# Substitutions in a minibinder against an SRPBCC family protein

The target is an SRPBCC family protein: MTDQTAATPPETDSPSRISESIVIRVPPETAYAAVSDVARMGEWSPECRGAWIIGRNGPARTGMRFIGRNRARWLPWPTLCRVVEAEPGRAFAFHVSFLGIAVAGWTYRFTPLPEGCEVHEEWRDRRSGPFGMALTAVTPLVTGVVRRRARNRETMRTTLVALRDTLESGR

The starting minibinder is: MRLFSFDDDDDDDYLSKKMLREIESFMRETFRALYRFFKRNGFDGFSEREFERLYKLFLRIFLYSIFKD

Modelled complex:
Amino acid sequence: MTDQTAATPPETDSPSRISESIVIRVPPETAYAAVSDVARMGEWSPECRGAWIIGRNGPARTGMRFIGRNRARWLPWPTLCRVVEAEPGRAFAFHVSFLGIAVAGWTYRFTPLPEGCEVHEEWRDRRSGPFGMALTAVTPLVTGVVRRRARNRETMRTTLVALRDTLESGR
Amino acid sequence: MRLFSFDDDDDDDYLSKKMLREIESFMRETFRALYRFFKRNGFDGFSEREFERLYKLFLRIFLYSIFKD
Repeated sequence: MTDQTAATPPETDSPSRISESIVIRVPPETAYAAVSDVARMGEWSPECRGAWIIGRNGPARTGMRFIGRNRARWLPWPTLCRVVEAEPGRAFAFHVSFLGIAVAGWTYRFTPLPEGCEVHEEWRDRRSGPFGMALTAVTPLVTGVVRRRARNRETMRTTLVALRDTLESGR
Repeated sequence: MRLFSFDDDDDDDYLSKKMLREIESFMRETFRALYRFFKRNGFDGFSEREFERLYKLFLRIFLYSIFKD
């Protein structure tokens, strides 16, 4: 029954878009700095082991590319990512592709609050066309994850909780 | 590192030799995990050598996609 409660929450736009939010007791600039440091993704994302930055290291910028080191349950796999939005303290977003095929978009927004910030995380499905549909069909077979939408919402929530716990501990 | 040094100096397309080895190792781990999965689940009409050739093809495609945007 859990997959039905996560499939289309009232505030979520569509089946191809999932949003979650959390309040974190750090300034929005601190939360942005952590989230935009893509090499640290593995500290709070359960399906990520880190990233390799293509080009020179430095603050995240629009157009910056990195290779995500992902793990779907038992299967490690790499993705190519491109930063599409990098506004310190406000927004960080990137697009994910695999072998040149669009896969997903991730957007993080940071809203100031008196004692911290609200971090809003949005996942957007970007798979389309014949190759995108083929990738959609093959992913459950290869990754062993059949209930992907429910799994994605749970993973997003876990990520936000881990991010909060990390940042509020002073890391 | 032959592809990475003669188009752009070393900004948007730079991958170090160490990073390339790490990417290759990670992709190999991916394909070994796939191989074990298929063998464990009864798909044994292929050899490890055939799977290794598939890995090399996918590695080439992946690296190509990085440098062609």

All structures and binding effects described here are computed predictions, and none has been measured.

## D13Y + L15E + E22W

Problem: In the starting design, the first baseline, binder D13 forms a salt bridge with target R65, L15 rests on target I54, and E22 hydrogen-bonds to target W52. What does D13Y + L15E + E22W do?

Solution: Predicted binding is much weaker, and the baseline stays. The variant cannot be placed reliably on the target. Losing polar partners while putting a charge beside a hydrophobic residue may be responsible.

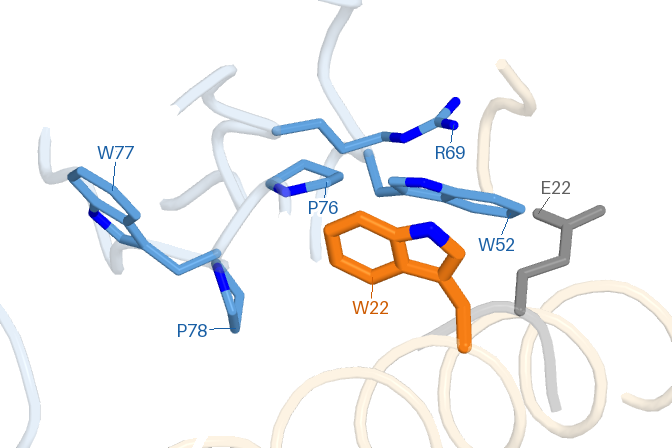
E22W is shown near target W52, R69 and P76, with the old side chain gray, the new one orange and target residues blue. Only one of the repeated predictions is pictured each time, with dashes for its possible hydrogen bonds; a bond that most other predictions lack is treated as absent in the text.

## I61L + I66V

Problem: In the second helix, binder I61 packs against target L99, while I66 meets target I67 and L80 and makes a backbone hydrogen bond to target R65. How does I61L + I66V fare?

Solution: The modelled interface improves, making this the baseline. L61 only grazes target L99, and V66 keeps the hydrogen bond but loses the packing. These reduced contacts do not explain the gain.

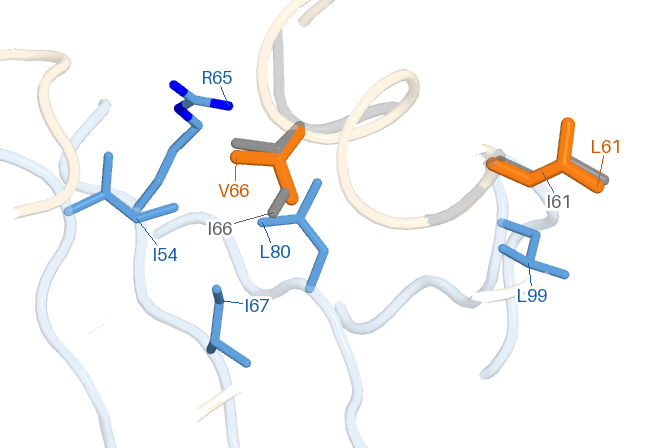
I66V and I61L appear with target R65, I67, L80 and L99.

## M27I + F37N + F58Y

Problem: Binder M27, F37 and F58 lie against target P78, W74 and L99, respectively. What follows from M27I + F37N + F58Y?

Solution: Predicted binding is about the same, so the baseline is kept. I27 and N37 retain the old partners, Y58 shifts to target F98, and binder V66 picks up target I54. The substitutions seem tolerated, though opposing effects could cancel.

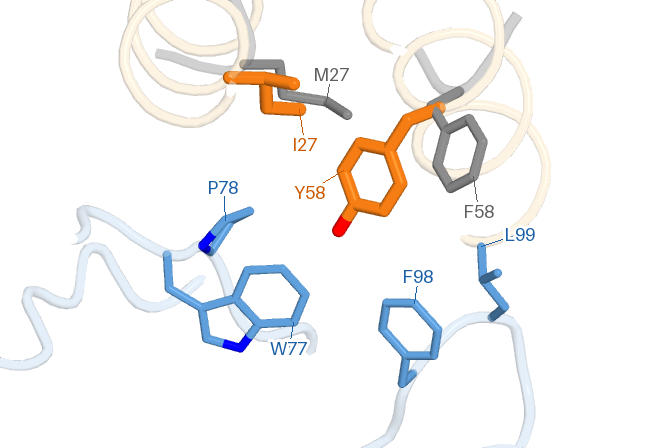
F58Y and M27I are drawn with target P78, F98 and L99.

## D13K + T30M + A33N + E52D

Problem: Binder D13 pairs with target R65, and T30 touches target L75 and P76, hydrogen-bonding to the latter's backbone. Binder A33 meets target W74, and E52 has no stable partner. What does D13K + T30M + A33N + E52D change?

Solution: Predicted binding is stronger, and all four substitutions carry forward. M30 lies along target L75, P76, W77 and P78, while N33 adds a hydrogen bond to the backbone of target W74. K13 loses the salt bridge, and D52 remains unengaged. Methionine's longer, flexible side chain and asparagine's amide may suit this strand well enough to outweigh the lost bonds.

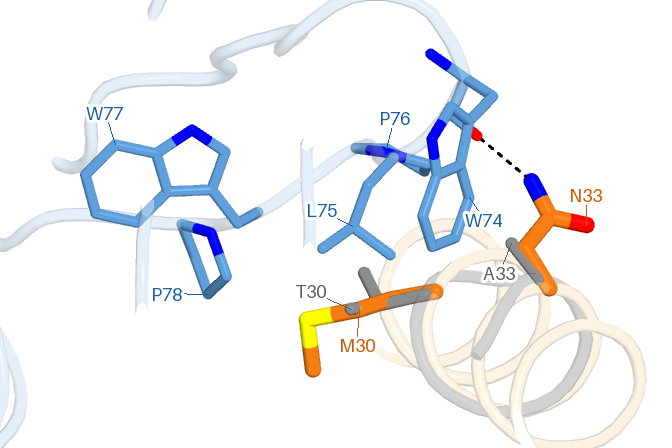
T30M and A33N are shown along target W74 to P78.

## E22K + F62A

Problem: Binder E22 hydrogen-bonds to target W52, and F62 sits against target I67, P78 and L99. What is the effect of E22K + F62A?

Solution: The modelled interface deteriorates sharply, and the variant is dropped. K22 still touches target W52 but cannot accept a hydrogen bond as glutamate does. A62 hardly reaches target L99, probably leaving a hydrophobic patch uncovered. Binder Y14 also loses its backbone bond to target G55. Either substitution could dominate the result.

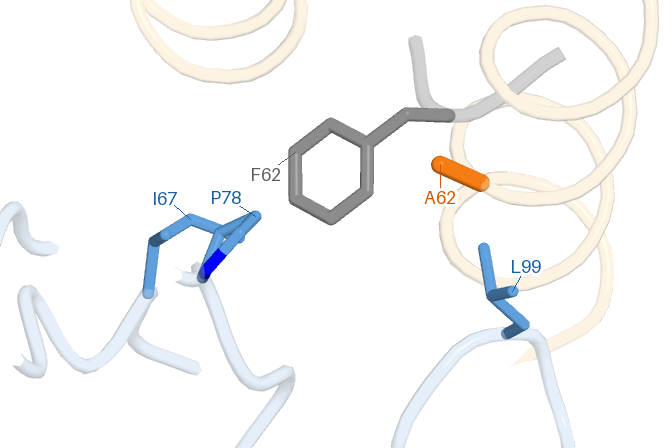
F62A appears with target I67, P78 and L99.

## F37E + N41R + S65E

Problem: Binder F37 leans on target W74, while binder N41 and S65 make no lasting contact in this baseline. How does F37E + N41R + S65E compare?

Solution: This variant becomes the baseline, with stronger predicted binding. E37 stays against target W74, R41 hydrogen-bonds to the backbone of target L141, and E65 reaches target L99. The longer side chains at 41 and 65 plausibly extend the interface, since even charged residues have carbon segments that can pack.

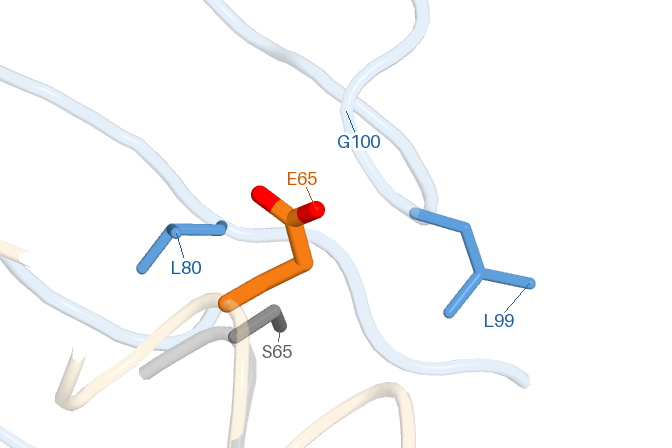
S65E is drawn with target L80, L99 and G100.

## E29M + R41A + E65H + V66I

Problem: Binder E29 touches target P76, R41 bonds to target L141, E65 meets target L99, and V66 contacts target I54 and R65. What happens with E29M + R41A + E65H + V66I?

Solution: Predicted binding is far weaker, leaving the baseline in place. M29 keeps its partner, H65 adds a hydrogen bond to the backbone of target L99, and I66 regains target I67 and L80. A41 loses its hold on the target, which may contribute, but the contacts do not readily explain so large a decline.

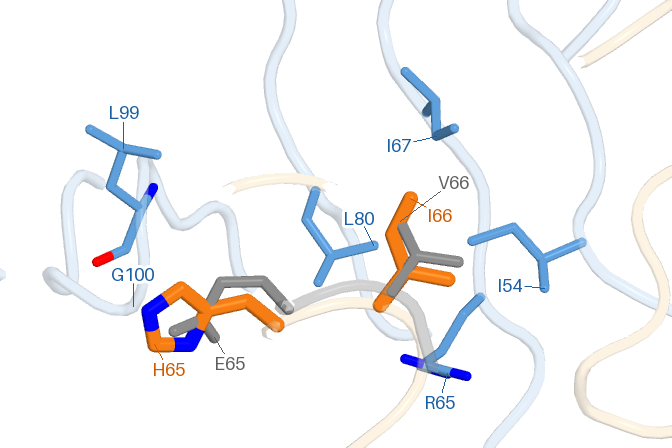
V66I and E65H appear with target I67, L80, L99 and G100.

## F26Y + F62W

Problem: Binder F26 nestles among target W52, R69, P76, W77 and P78, and binder F62 covers target I67, P78, T79 and L99. What comes of F26Y + F62W?

Solution: The modelled interface deteriorates, so neither substitution is kept. Both rings retain their partners. Y26 adds hydrogen bonds to the backbone of target N70 and W77, W62 reaches target L80, and binder L34 loses target W74. The larger rings may fit less comfortably despite their added contacts.

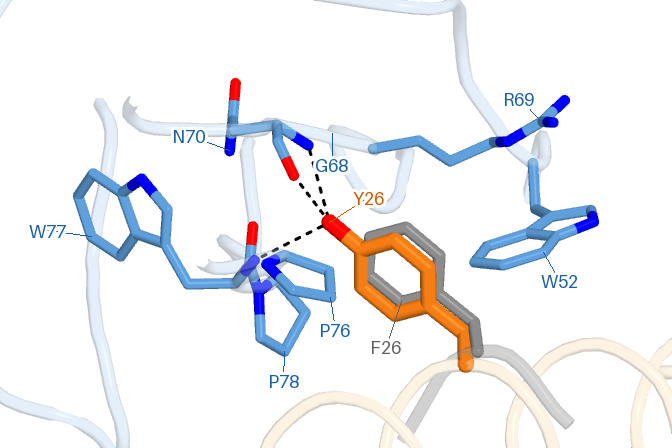
F26Y is shown among target W52, N70, W77 and P78.

## D10N + D12E

Problem: In the binder's loop, D10 has no regular partner, and D12 brushes target G55 and R56. What does D10N + D12E do?

Solution: Predicted binding is essentially unchanged, and the baseline stands. N10 remains free, while E12 skims target I54, G55 and R61. Such loosely engaged positions probably accommodate conservative changes easily.

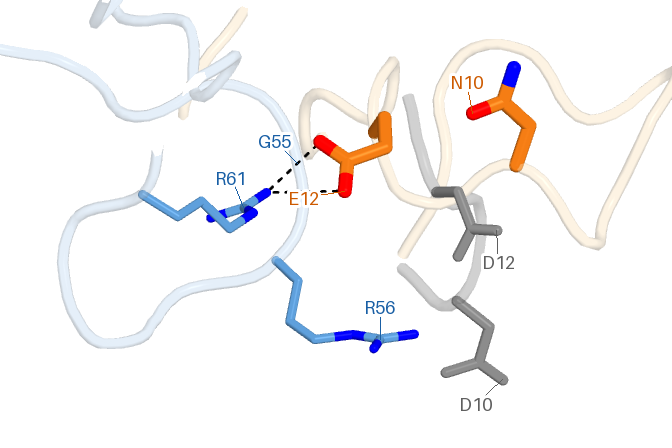
D12E and D10N are drawn with target G55, R56 and R61.

## F26Y + L34M

Problem: Binder F26 sits between target W52, R69 and the P76 to P78 stretch, while binder L34 touches target W74 and L75. How does F26Y + L34M fare?

Solution: Weaker predicted binding rules this variant out. Y26 again bonds to the backbone of target N70 and W77, and M34 keeps only target L75. Burying a hydroxyl may cost more than its hydrogen bonds repay. However, both tyrosine variants also lose the contact between binder position 34 and target W74, so the cause is uncertain.

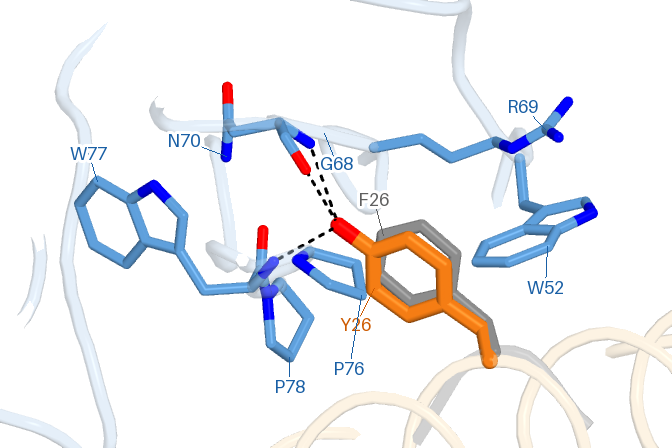
F26Y appears with target R69, N70, P76 and W77.

## I23L + F26A + L34I

Problem: Binder I23 meets target W52 and I67, F26 fills the site between target W52 and P78, and L34 meets target W74 and L75. What results from I23L + F26A + L34I?

Solution: The modelled interface deteriorates greatly, and the baseline holds. A26 reaches only target P76, L23 moves to target P78, and I34 moves to target V142. Binder E22 trades its hydrogen bond to target W52 for a salt bridge with target R69. Removing the ring probably leaves a gap that these rearrangements cannot fill.

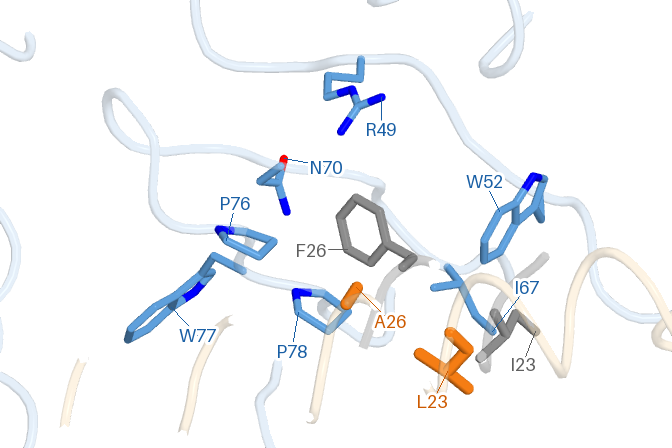
F26A and I23L are shown with target W52, I67, P76 and P78.

## F58V + F62Y

Problem: Binder F58 and F62 share target L99, and F62 also touches target I67, P78 and T79. What is the effect of F58V + F62Y?

Solution: Predicted binding is weaker, and the variant is set aside. V58 still meets target L99, while Y62 exchanges target T79 for F98. Less bulk at 58 or a hydroxyl at 62 may suit this hydrophobic surface poorly.

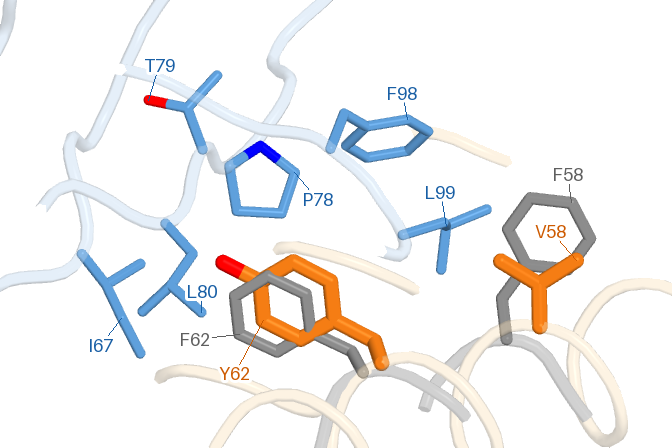
F62Y and F58V appear with target I67, P78, F98 and L99.

## F58Q + L61R

Problem: Binder F58 rests on target L99, which binder L61 only grazes. How does F58Q + L61R compare?

Solution: The baseline is retained because the modelled interface deteriorates. Binder Q58 scarcely reaches target L99, binder R61 finds no stable partner, and binder E65 loses its packing. Polar replacements probably cover the target's leucine less well.

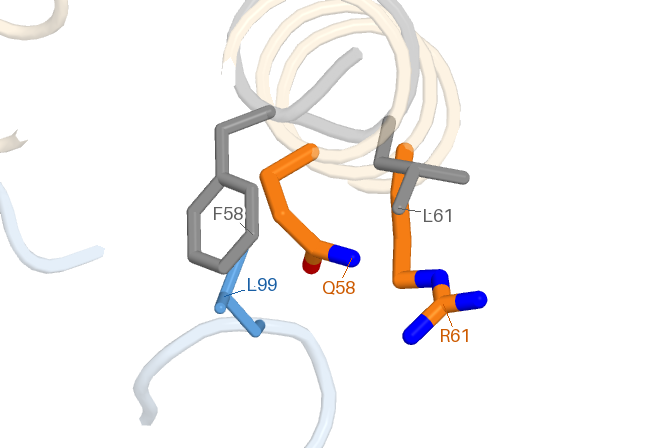
F58Q and L61R are drawn with target L99.

## Y14A + E22P + F62E

Problem: Binder Y14 shares a backbone hydrogen bond with target G55, E22 bonds to target W52, and F62 covers the patch around target I67 and L99. What follows from Y14A + E22P + F62E?

Solution: Predicted binding is much weaker, and nothing carries forward. No dependable bound arrangement emerges. Proline may disrupt the first helix, and glutamate at 62 would bring a charge onto a largely nonpolar surface.

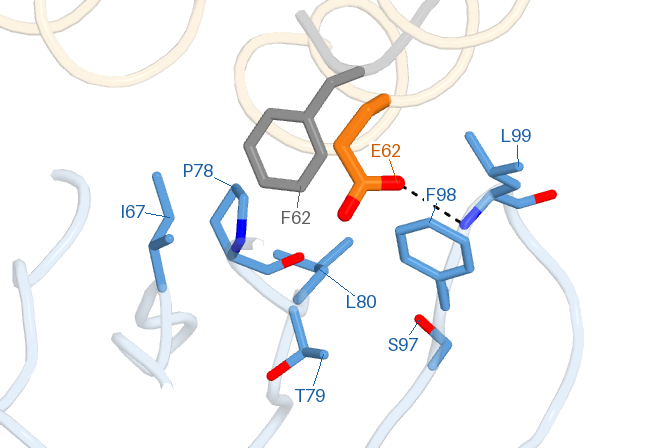
F62E is shown with target I67, P78, T79 and L99.

## D10E + E22I + F26P + L61I

Problem: Binder D10 is unengaged, E22 bonds to target W52, F26 packs between target W52 and P78, and L61 brushes target L99. What does D10E + E22I + F26P + L61I do?

Solution: The modelled interface deteriorates severely, so the baseline stays. The binder's position is too uncertain to assign contacts. Likely causes are isoleucine's inability to accept the side-chain hydrogen bond and proline's combined cost of removing an aromatic ring and straining the helix.

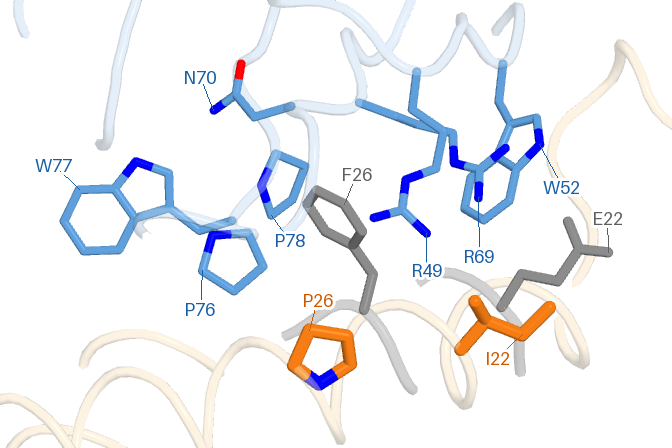
F26P and E22I appear with target W52, R69, P76 and P78.

## F26L + L61E

Problem: Binder F26 contacts target W52, R69, P76, W77 and P78, while binder L61 lightly touches target L99. What happens with F26L + L61E?

Solution: Predicted binding is weaker, and both substitutions are discarded. L26 loses target R69 and W77, while E61 still skims target L99. Leucine is hydrophobic but seems too small to replace the ring fully, although the new charge at 61 may also matter.

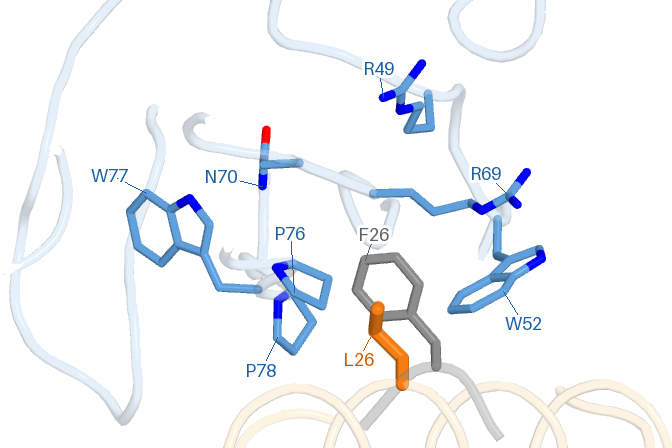
F26L is drawn with target W52, R69, W77 and P78.

## D9E + M27I

Problem: Binder D9 has no persistent contact, and M27 lies against target P78. How does D9E + M27I fare?

Solution: The modelled interface improves, and both substitutions join the baseline. E9 stays unengaged and I27 keeps target P78. Binder D11 gains a salt bridge with target R56, while binder F62 loses target T79. The salt bridge may help, but neither substitution can be credited alone.

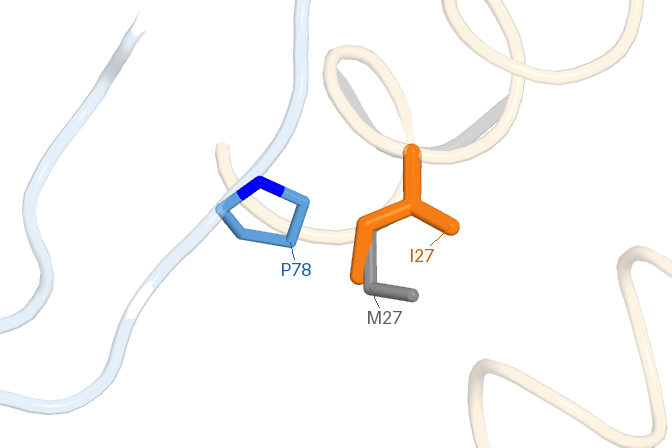
M27I is shown beside target P78.

## The resulting design

The best design overall carries D9E + D13K + M27I + T30M + A33N + F37E + N41R + E52D + I61L + S65E + I66V. Its interface is modelled with confidence, and its predicted binding is much stronger than that of the starting design.

Its sequence is: MRLFSFDDEDDDKYLSKKMLREIESFIREMFRNLYREFKRRGFDGFSEREFDRLYKLFLRLFLYEVFKD

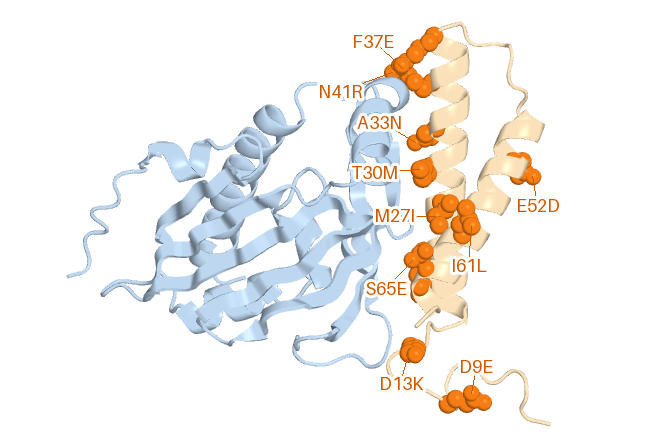
The whole complex shows the target in pale blue and the binder in pale orange, with side chains that differ from the start as orange spheres.

## What this target wants from a binder

The predictions favor phenylalanine at binder position 26, between target W52 and the P76 to P78 strand, and at 62, over target I67, P78 and L99. They also favor an aromatic ring at 58 and glutamate at 22 to accept a hydrogen bond from target W52. Every variant combines substitutions, so these preferences are inferences.

Around that core, the favored binder has hydrophobic side chains at 23, 27 and 34, methionine at 30 along the target strand, and asparagine at 33 bonding to the backbone of target W74. Glutamate at 65, valine at 66 and arginine at 41 also accompany predicted gains, although the arginine's hydrogen bond is absent from the final model.

The predictions argue against proline in the first helix, against shrinking, enlarging or adding polarity to the rings at 26 and 62, and against small or polar nonaromatic residues at 58. They favor keeping the fit of this hydrophobic core, even over substitutions that add contacts.